Reading a minibinder interface on a bacterial cupin domain-containing protein

The target is a bacterial cupin domain-containing protein, or possibly one domain of it: MTPPVTNLFAPASGVDSERETFHPLLESPHVKLEHIISRGQSSPPDFWYDQKEDEWVLLLRGGATLEFADGGMVELHSGDHLTIPKHVRHRVHRTSEDAIWLALFLKV

The starting design is a minibinder of 82 residues: QKFSEKALNKARKLGVSDESVLKQFEREKKRLKENGVIPEDDDENDDELLLRFLDFYEEARQKPRTRSPQGFYDGFVEFLKQ

Predicted starting complex, target first:
């Protein structure tokens, strides 16, 4: 029996340009890994994430900008990654029309 | 006049400022009315709705399905069904 192989660059089904697409890839009591497709979406105005879990995020394709509550703006290009520690307030300021992300959440 | 002290205190804790959280609430309330989820003339339950929105906001800060304005709205609509 051979495990199935998928490709994270494969075209996503659907045509909803107003919503990001989320595919869970792996989930356990200790981690959650998501594949995320952004099509120019950004966080709602005046909304800030403040997470109970550390998040490692990779921009696999495209461009994006993260904004931090201390005023920091972090530009991401394809291949860039960072860990956002829990309780560090941030939001997604901008994504390109073809952005692909991996997001890993470290559960306690 | 409009919101209980409980709701206002929670809003202050959740956002960069309570004013920013309340602006987001008003935006989402407007969308609920426009989409027929709540009646256009339903302003009598604003404090209850704000408290539900704040519970949602607190969960949404944990991040899986609310990374866009539409995703945020959809998430809030689903939250209200609970």
């Amino acid at each position: 029996m051979t495990p199935p192989v998928t490709n994270l660059f494969a075209p996503a089904s659907g045509v909803d340009s107003e919503r990001e697409t989320f595919h869970p890839l792996l989930e356990s009591p200790h981690v959650k890994l998501e594949h995320i497709i952004s099509r120019g979406q950004s966080s709602p105005p005046d909304f800030w994430y403040d997470q109970k879990e550390d998040e490692w995020v990779l921009l696999l394709r495209g461009g994006a900008t993260l904004e931090f509550a201390d005023g920091g703006m972090v530009e991401l290009h394809s291949g860039d990654h960072l860990t956002i520690p829990k309780h560090v307030r941030h939001r997604v300021h901008r994504t390109s029309e073809d952005a692909i992300w991996l997001a890993l959440f470290l559960k306690v | 006049q409009k919101f209980s002290e409980k709701a206002l205190n929670k809003a202050r804790k959740l956002g960069v400022s309570d004013e920013s959280v309340l602006k987001q609430f008003e935006r989402e309330k407007k969308r609920l009315k426009e989409n027929g989820v709540i009646p256009e003339d339903d302003d009598e339950n604003d404090d209850e709705l704000l408290l539900r929105f704040l519970d949602f906001y607190e969960e949404a800060r944990q991040k899986p399905r609310t990374r866009s304005p539409q995703g945020f709205y959809d998430g809030f609509v689903e939250f209200l069904k609970q």

The site is mostly loop. One stretch of the target, from Gln41 to Lys52, presents Pro44, Pro45, the acidic Asp46 and the aromatic run of Phe47, Trp48 and Tyr49. Another offers the charged Glu18, Arg19 and Glu20, while Arg89 and strand residues such as Phe22 complete the surface. At the start, the binder's third and fourth helices meet target Phe47, and the loop between them reaches toward target Glu20 and Phe22. All the structures and effects on binding described here come from computation, and none has been measured.

The first mutant is p.Arg61His, in the binder's third helix. The arginine lies against target Phe47 and holds Asp50 through a salt bridge and a main-chain hydrogen bond, though it also sits near the positive target Arg89. The mutant underperforms the starting design in silico and is dropped. It cannot be placed reliably on the target, so there are no contacts to explain the loss.

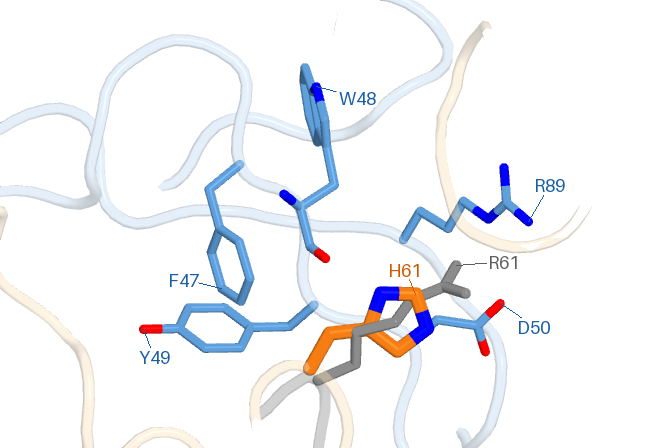
Binder p.Arg61His, with the old side chain in gray, the new in orange, and target Phe47, Trp48, Tyr49, Asp50 and Arg89 in blue. These views use one predicted model apiece and draw its polar contacts as dashes; the discussion ignores those that don't recur across predictions.

Next, p.Pro69His and p.Gln70Leu go together into the fourth helix, where the proline only grazes target Ser42, Ser43 and Pro44 and the glutamine rests on Glu18 and Arg19. Predicted binding is about the same, and the starting design stays. The histidine settles against target Pro44 and Pro45 and the leucine keeps the glutamine's partners, but binder Ser68 loses its hydrogen bond to the backbone of target Glu18. The gain and the loss may cancel.

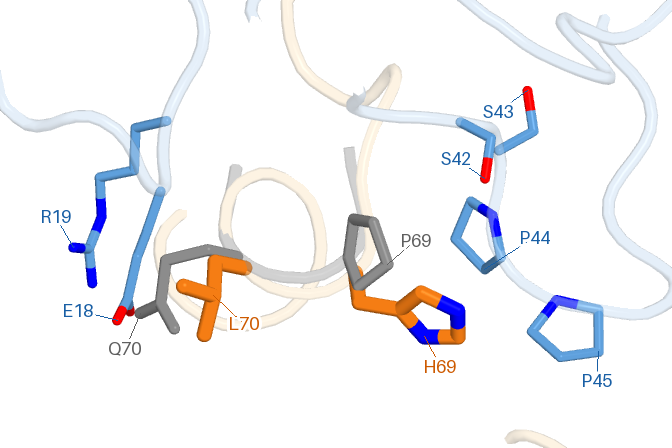
Binder p.Pro69His and p.Gln70Leu beside target Glu18, Arg19 and Ser42 through Pro45.

In the second helix, p.Lys23Arg replaces a lysine that scarcely reaches target Asp46. This mutant is predicted to bind more tightly and becomes the best design so far. The arginine lies against Asp46 and forms a salt bridge with it. Elsewhere, hydrogen bonds appear between the backbone of binder Lys13 and target Arg89, and between binder Tyr57 and the backbone of target Trp48. A guanidinium group pairs well with a carboxylate, but the benefit could also come from this wider settling of the interface.

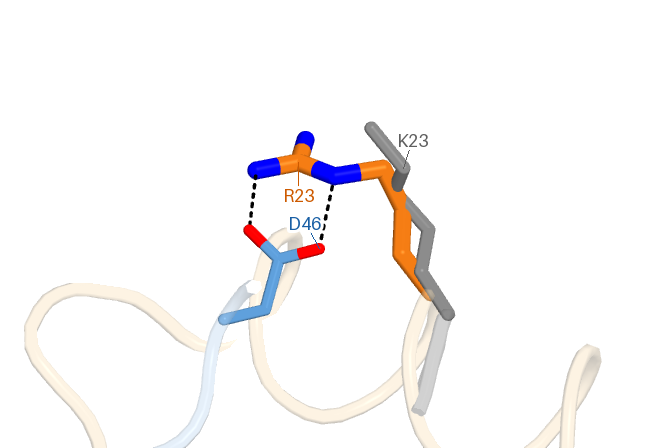
Binder p.Lys23Arg next to target Asp46.

With Arg23 in place, p.Arg61His is tried again. Here Arg61 touches target Phe47, Tyr49 and Asp50 and still makes its salt bridge. The result is inferior by the score, so the arginine remains. The modelled histidine preserves the packing and the main-chain bond to target Asp50, but gives up both the salt bridge and the like-charge approach to Arg89. The lost charge or an awkward fit of the rigid ring could be responsible, and the contacts do not decide between them.

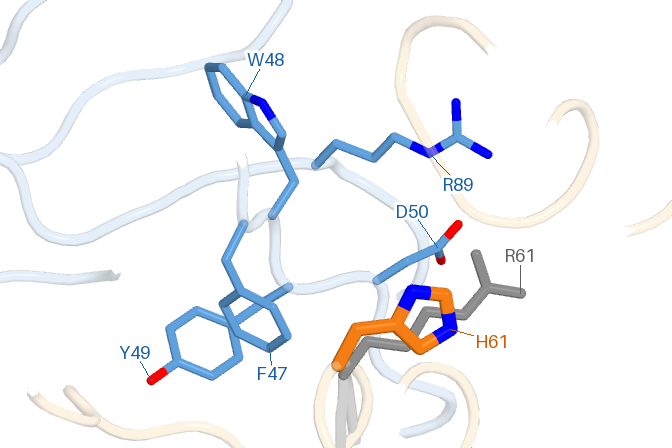
Binder p.Arg61His among target Phe47, Trp48, Tyr49, Asp50 and Arg89.

The mutation p.Arg23Ala cuts back the side chain that now pairs with target Asp46. It makes little difference in silico, and Arg23 is retained. Alanine has no lasting contact with the target, and the hydrogen bonds from binder Lys13 and Tyr57 also go. That so much can disappear at so little cost suggests that the salt bridge alone does not explain why arginine is favored over lysine.

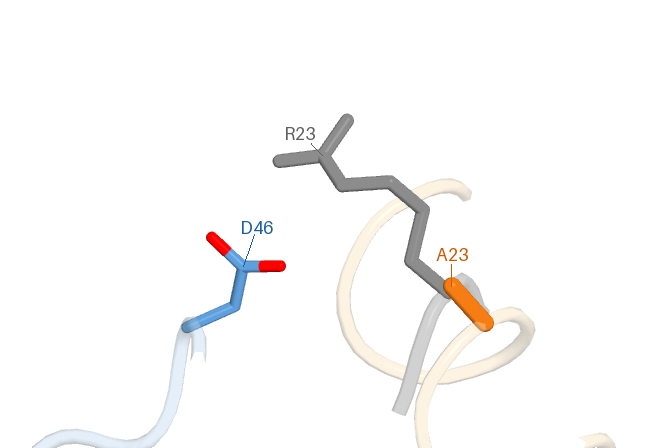
Binder p.Arg23Ala next to target Asp46.

A double mutant combines p.Arg27Lys with p.Ser68Leu. Binder Arg27, in the second helix, leans on target Pro45 and pairs with Asp46, while binder Ser68, in the loop, touches target Gln41 and hydrogen-bonds to the backbone of Glu18. The pair is predicted to destabilize the complex severely and is discarded. No dependable binding geometry emerges. Leucine cannot make the serine's side-chain hydrogen bond, and lysine lacks arginine's broad, flat head, so either mutation or both could be at fault.

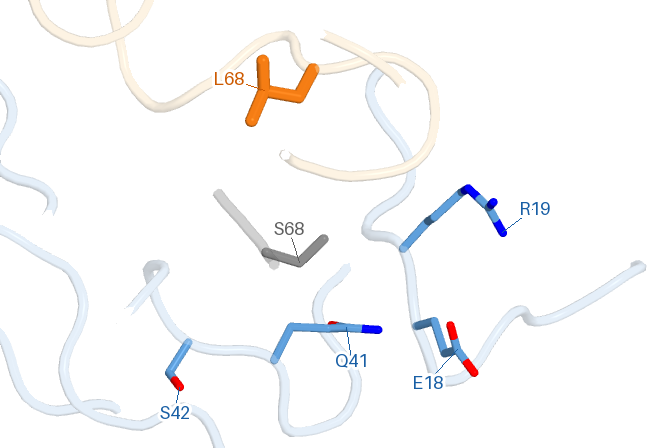
Binder p.Ser68Leu, overlaid on the earlier design's pose, with target Glu18, Arg19, Gln41 and Ser42.

Another pairs p.Gln24Leu with p.Arg65Ile. The glutamine, in the second helix, touches target Asp46, and the loop arginine lies on target Phe22 with a salt bridge to Glu34. This mutant outperforms the best design so far in silico, and both mutations are carried forward. Leu24 reaches target Phe47 as well as Asp46, whereas Ile65 finds no stable partner in this model, and some contacts from binder Arg27, Tyr57 and Gln70 lapse. Extra hydrophobic cover for Phe47 is a plausible reason, although neither mutation is tested alone.

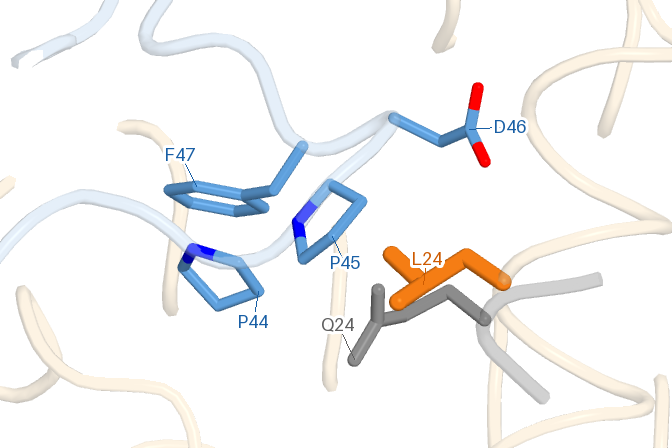
Binder p.Gln24Leu facing target Pro44, Pro45, Asp46 and Phe47.

In the fourth helix, p.Phe72Ile replaces a ring that sits against target Pro44 and Phe47. The mutant is predicted to bind more weakly, and the phenylalanine stays. Isoleucine touches the same residues, and binder Pro69 gains contact with Pro44, but binder Arg61 comes off target Phe47 and binder Pro64 off target Phe22. A shorter, branched side chain probably covers the proline and phenyl rings less well than an aromatic face does.

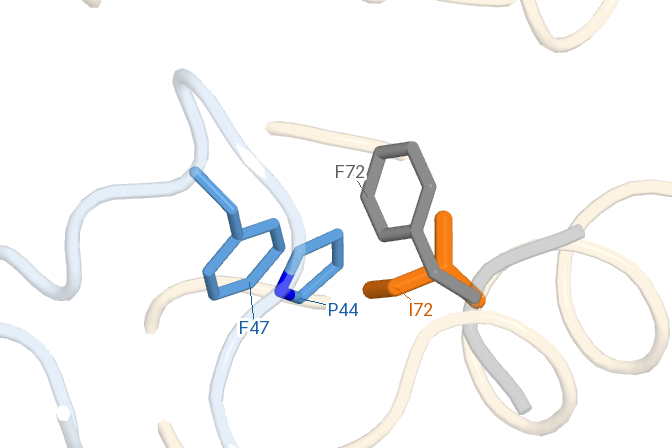
Binder p.Phe72Ile against target Pro44 and Phe47.

Then comes p.Tyr57Glu in the third helix, where the tyrosine contacts target Phe47 and hydrogen-bonds to the backbone of Trp48. By the score it is far inferior, and it is not kept. The model gives no trustworthy placement. The likely trouble is that glutamate removes aromatic packing and brings a negative charge up to a hydrophobic ring, close to the acidic target Asp46.

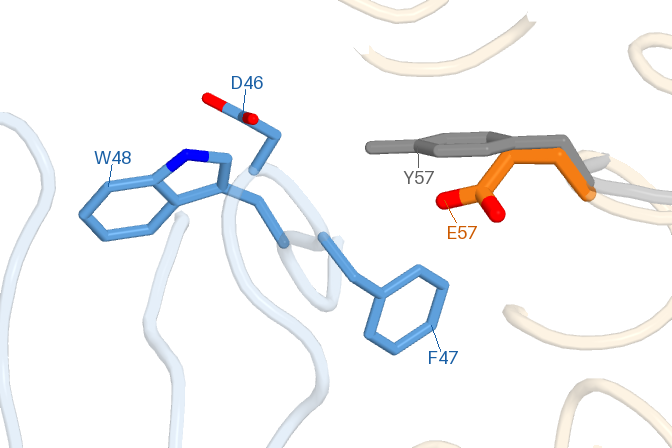
Binder p.Tyr57Glu, overlaid on the earlier design's pose, with target Asp46, Phe47 and Trp48.

With p.Arg61Ser we return to the arginine that touches target Phe47 and Tyr49, pairs with Asp50 and sits near Arg89. The mutation is predicted to stabilize the complex and joins the best design so far. Serine keeps the contacts with Phe47 and Tyr49 and the main-chain bond to Asp50. Binder Pro64 shifts from target Phe22 to Gln51 and Phe105, binder Tyr57 regains a bond to the backbone of target Asp46, and binder Asp74 loses its salt bridge to target Arg19. The salt bridge to Asp50 thus appears dispensable. Since histidine also removes the repulsion from Arg89, serine's advantage probably involves its small size, which may let its neighbors settle.

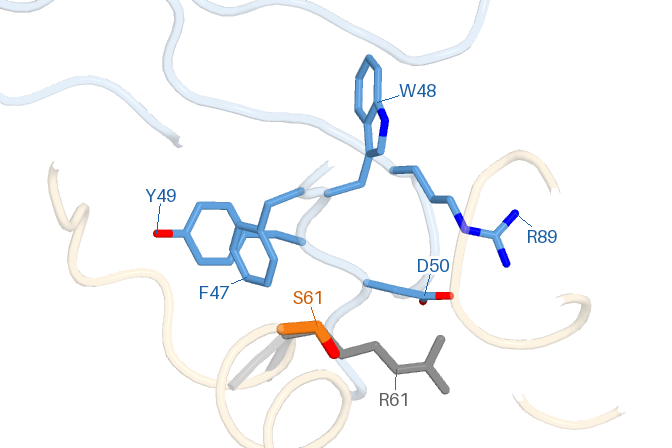
Binder p.Arg61Ser among target Phe47, Trp48, Tyr49, Asp50 and Arg89.

The next mutant carries p.Gln62His and p.Ser68Ile. The glutamine, in the third helix, lies along target Gln51 and Lys52 and hydrogen-bonds to the backbone of Asp50 and Lys52. The serine now bonds to both the backbone and the side chain of target Glu18. Predicted binding is much weaker, so neither mutation is taken up. The complex is too uncertain to read, but both mutations plausibly disrupt closely fitted hydrogen bonds, and their effects cannot be separated.

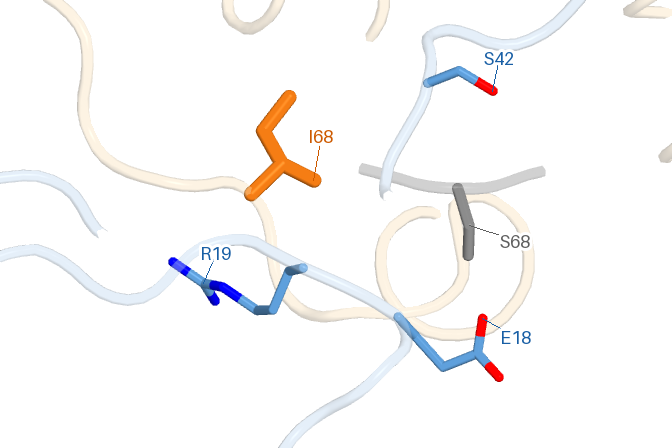
Binder p.Ser68Ile, overlaid on the earlier design's pose, with target Glu18, Arg19 and Ser42.

In the loop after the first helix, p.Gly15Gln adds a side chain where glycine just brushes target Arg89. It underperforms by a wide margin in silico, and the glycine is kept. Yet the glutamine rests on target Trp48 and bonds to the backbone of Asp46, while its own backbone bonds to Arg89. Binder Ser20 also gains a bond to the Asp46 backbone as binder Tyr57 loses one. These contacts do not explain so large a drop; perhaps the loop needs a conformation that glycine adopts more easily.

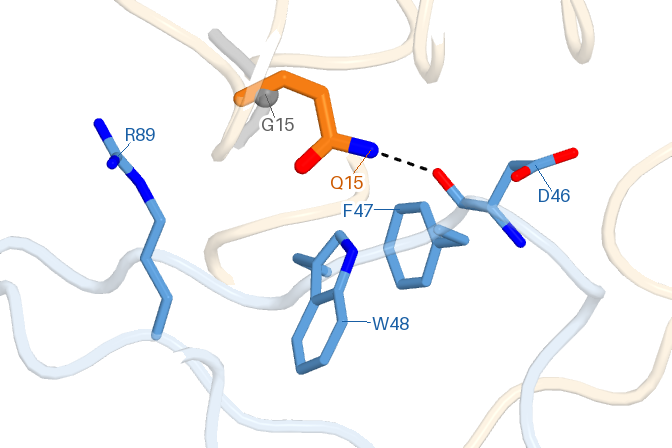
Binder p.Gly15Gln near target Asp46, Phe47, Trp48 and Arg89.

The mutations p.Arg67Gln and p.Phe72Asp arrive together. The loop arginine lies against the like-charged target Arg19, and the phenylalanine covers target Pro44 and Phe47. The combination is predicted to destabilize the complex greatly and is set aside. No convincing arrangement is found. Trading the ring for a carboxylate on a hydrophobic patch is the likelier cause, given the result with isoleucine, but a contribution from position 67 cannot be excluded.

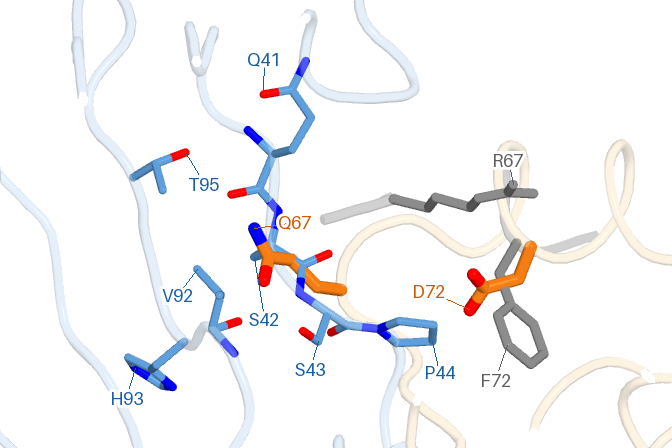
Binder p.Arg67Gln and p.Phe72Asp, overlaid on the earlier design's pose, with target Gln41 through Pro44, Val92, His93 and Thr95.

Back in the second helix, p.Ser20Ala removes a hydroxyl that hydrogen-bonds to target Asp46. The mutant is roughly level by the score, leaving the best design so far unchanged. Alanine still touches Asp46, and contacts elsewhere are exchanged: binder Asp74 recovers its salt bridge to target Arg19, for instance, while binder Pro64 leaves target Tyr49 and Gln51. The serine's hydrogen bond seems to add little overall.

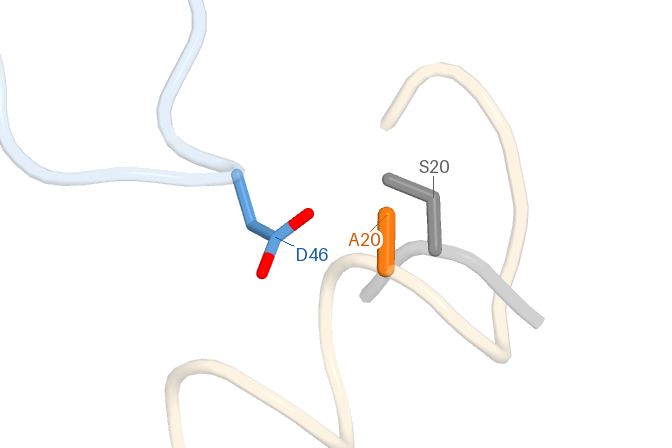
Binder p.Ser20Ala next to target Asp46.

With p.Phe72Met, a flexible hydrophobic chain takes the place of the ring on target Pro44 and Phe47. Weaker binding is predicted, and Phe72 is retained. Methionine reaches the same partners, with no change elsewhere. As with isoleucine, hydrophobic contact alone seems insufficient, which points to the breadth and rigidity of the ring.

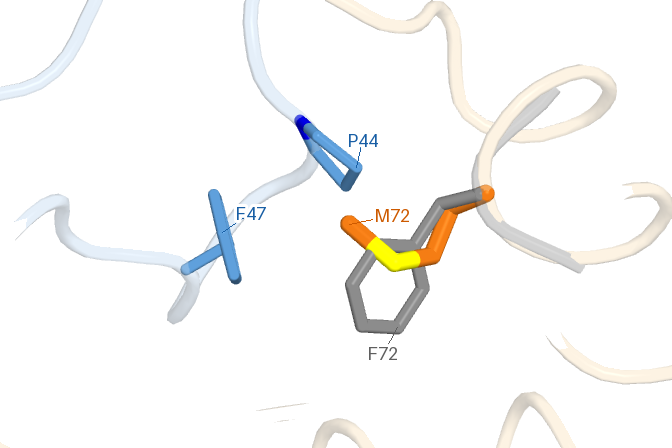
Binder p.Phe72Met against target Pro44 and Phe47.

The mutation p.Ile65Tyr alters a loop residue that by now nestles against target Glu20, Phe22 and Ile36, with its backbone bonded to Tyr49. The computed result is about even, and isoleucine stays. Tyrosine keeps all of these but Ile36, while binder Pro64 and Thr66 lose contacts with target Tyr49 and binder Tyr57 loses its bond to target Asp46. The position appears to tolerate a ring without profiting from it.

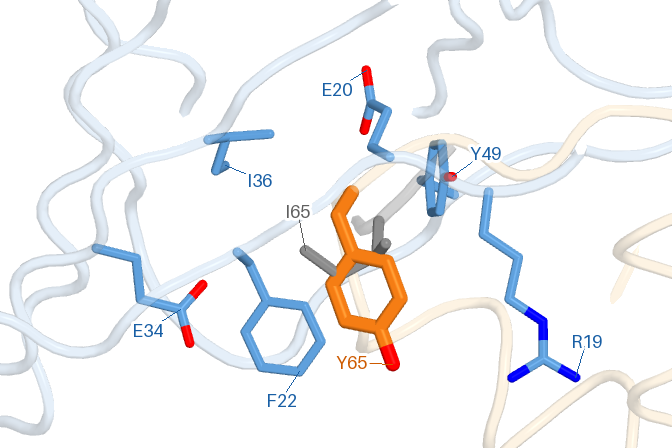
Binder p.Ile65Tyr with target Arg19, Glu20, Phe22, Glu34, Ile36 and Tyr49.

The best design overall carries p.Lys23Arg, p.Gln24Leu, p.Arg61Ser and p.Arg65Ile. It is far superior to the start by the score, and its interface is modelled with confidence. Its sequence is: QKFSEKALNKARKLGVSDESVLRLFEREKKRLKENGVIPEDDDENDDELLLRFLDFYEEASQKPITRSPQGFYDGFVEFLKQ

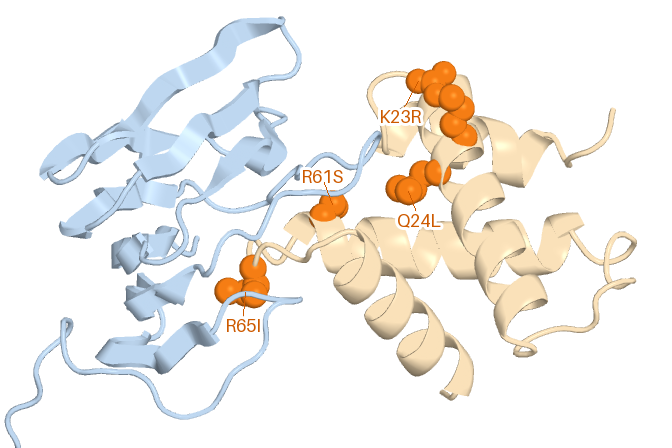
The whole final complex, with the target in pale blue, the binder in pale orange and the side chains that differ from the start as orange spheres.

The predictions favor a binder that surrounds target Phe47 and Pro44 with hydrophobic, and especially aromatic, surface. On the binder, that means phenylalanine at 72 and a tyrosine at 57 that also bonds to the target backbone. Leucine at 24 and isoleucine at 65 are favored as a pair, with tyrosine tolerated at 65. Position 61 does best with a small serine that preserves the main-chain bond to target Asp50, and position 15 prefers glycine to glutamine. Binder Arg27, Gln62 and Ser68 supply polar contacts that look worth keeping, though the evidence comes only from double mutants, and the untested Thr66 sits closely against target Glu20. Arginine is preferred to lysine at 23, but alanine there or at 20 costs little. The changes to avoid, on these predictions, are acidic side chains facing target Phe47, aliphatic substitutes for the ring at 72, histidine at 61, and added bulk at 15 or, less certainly, at 68.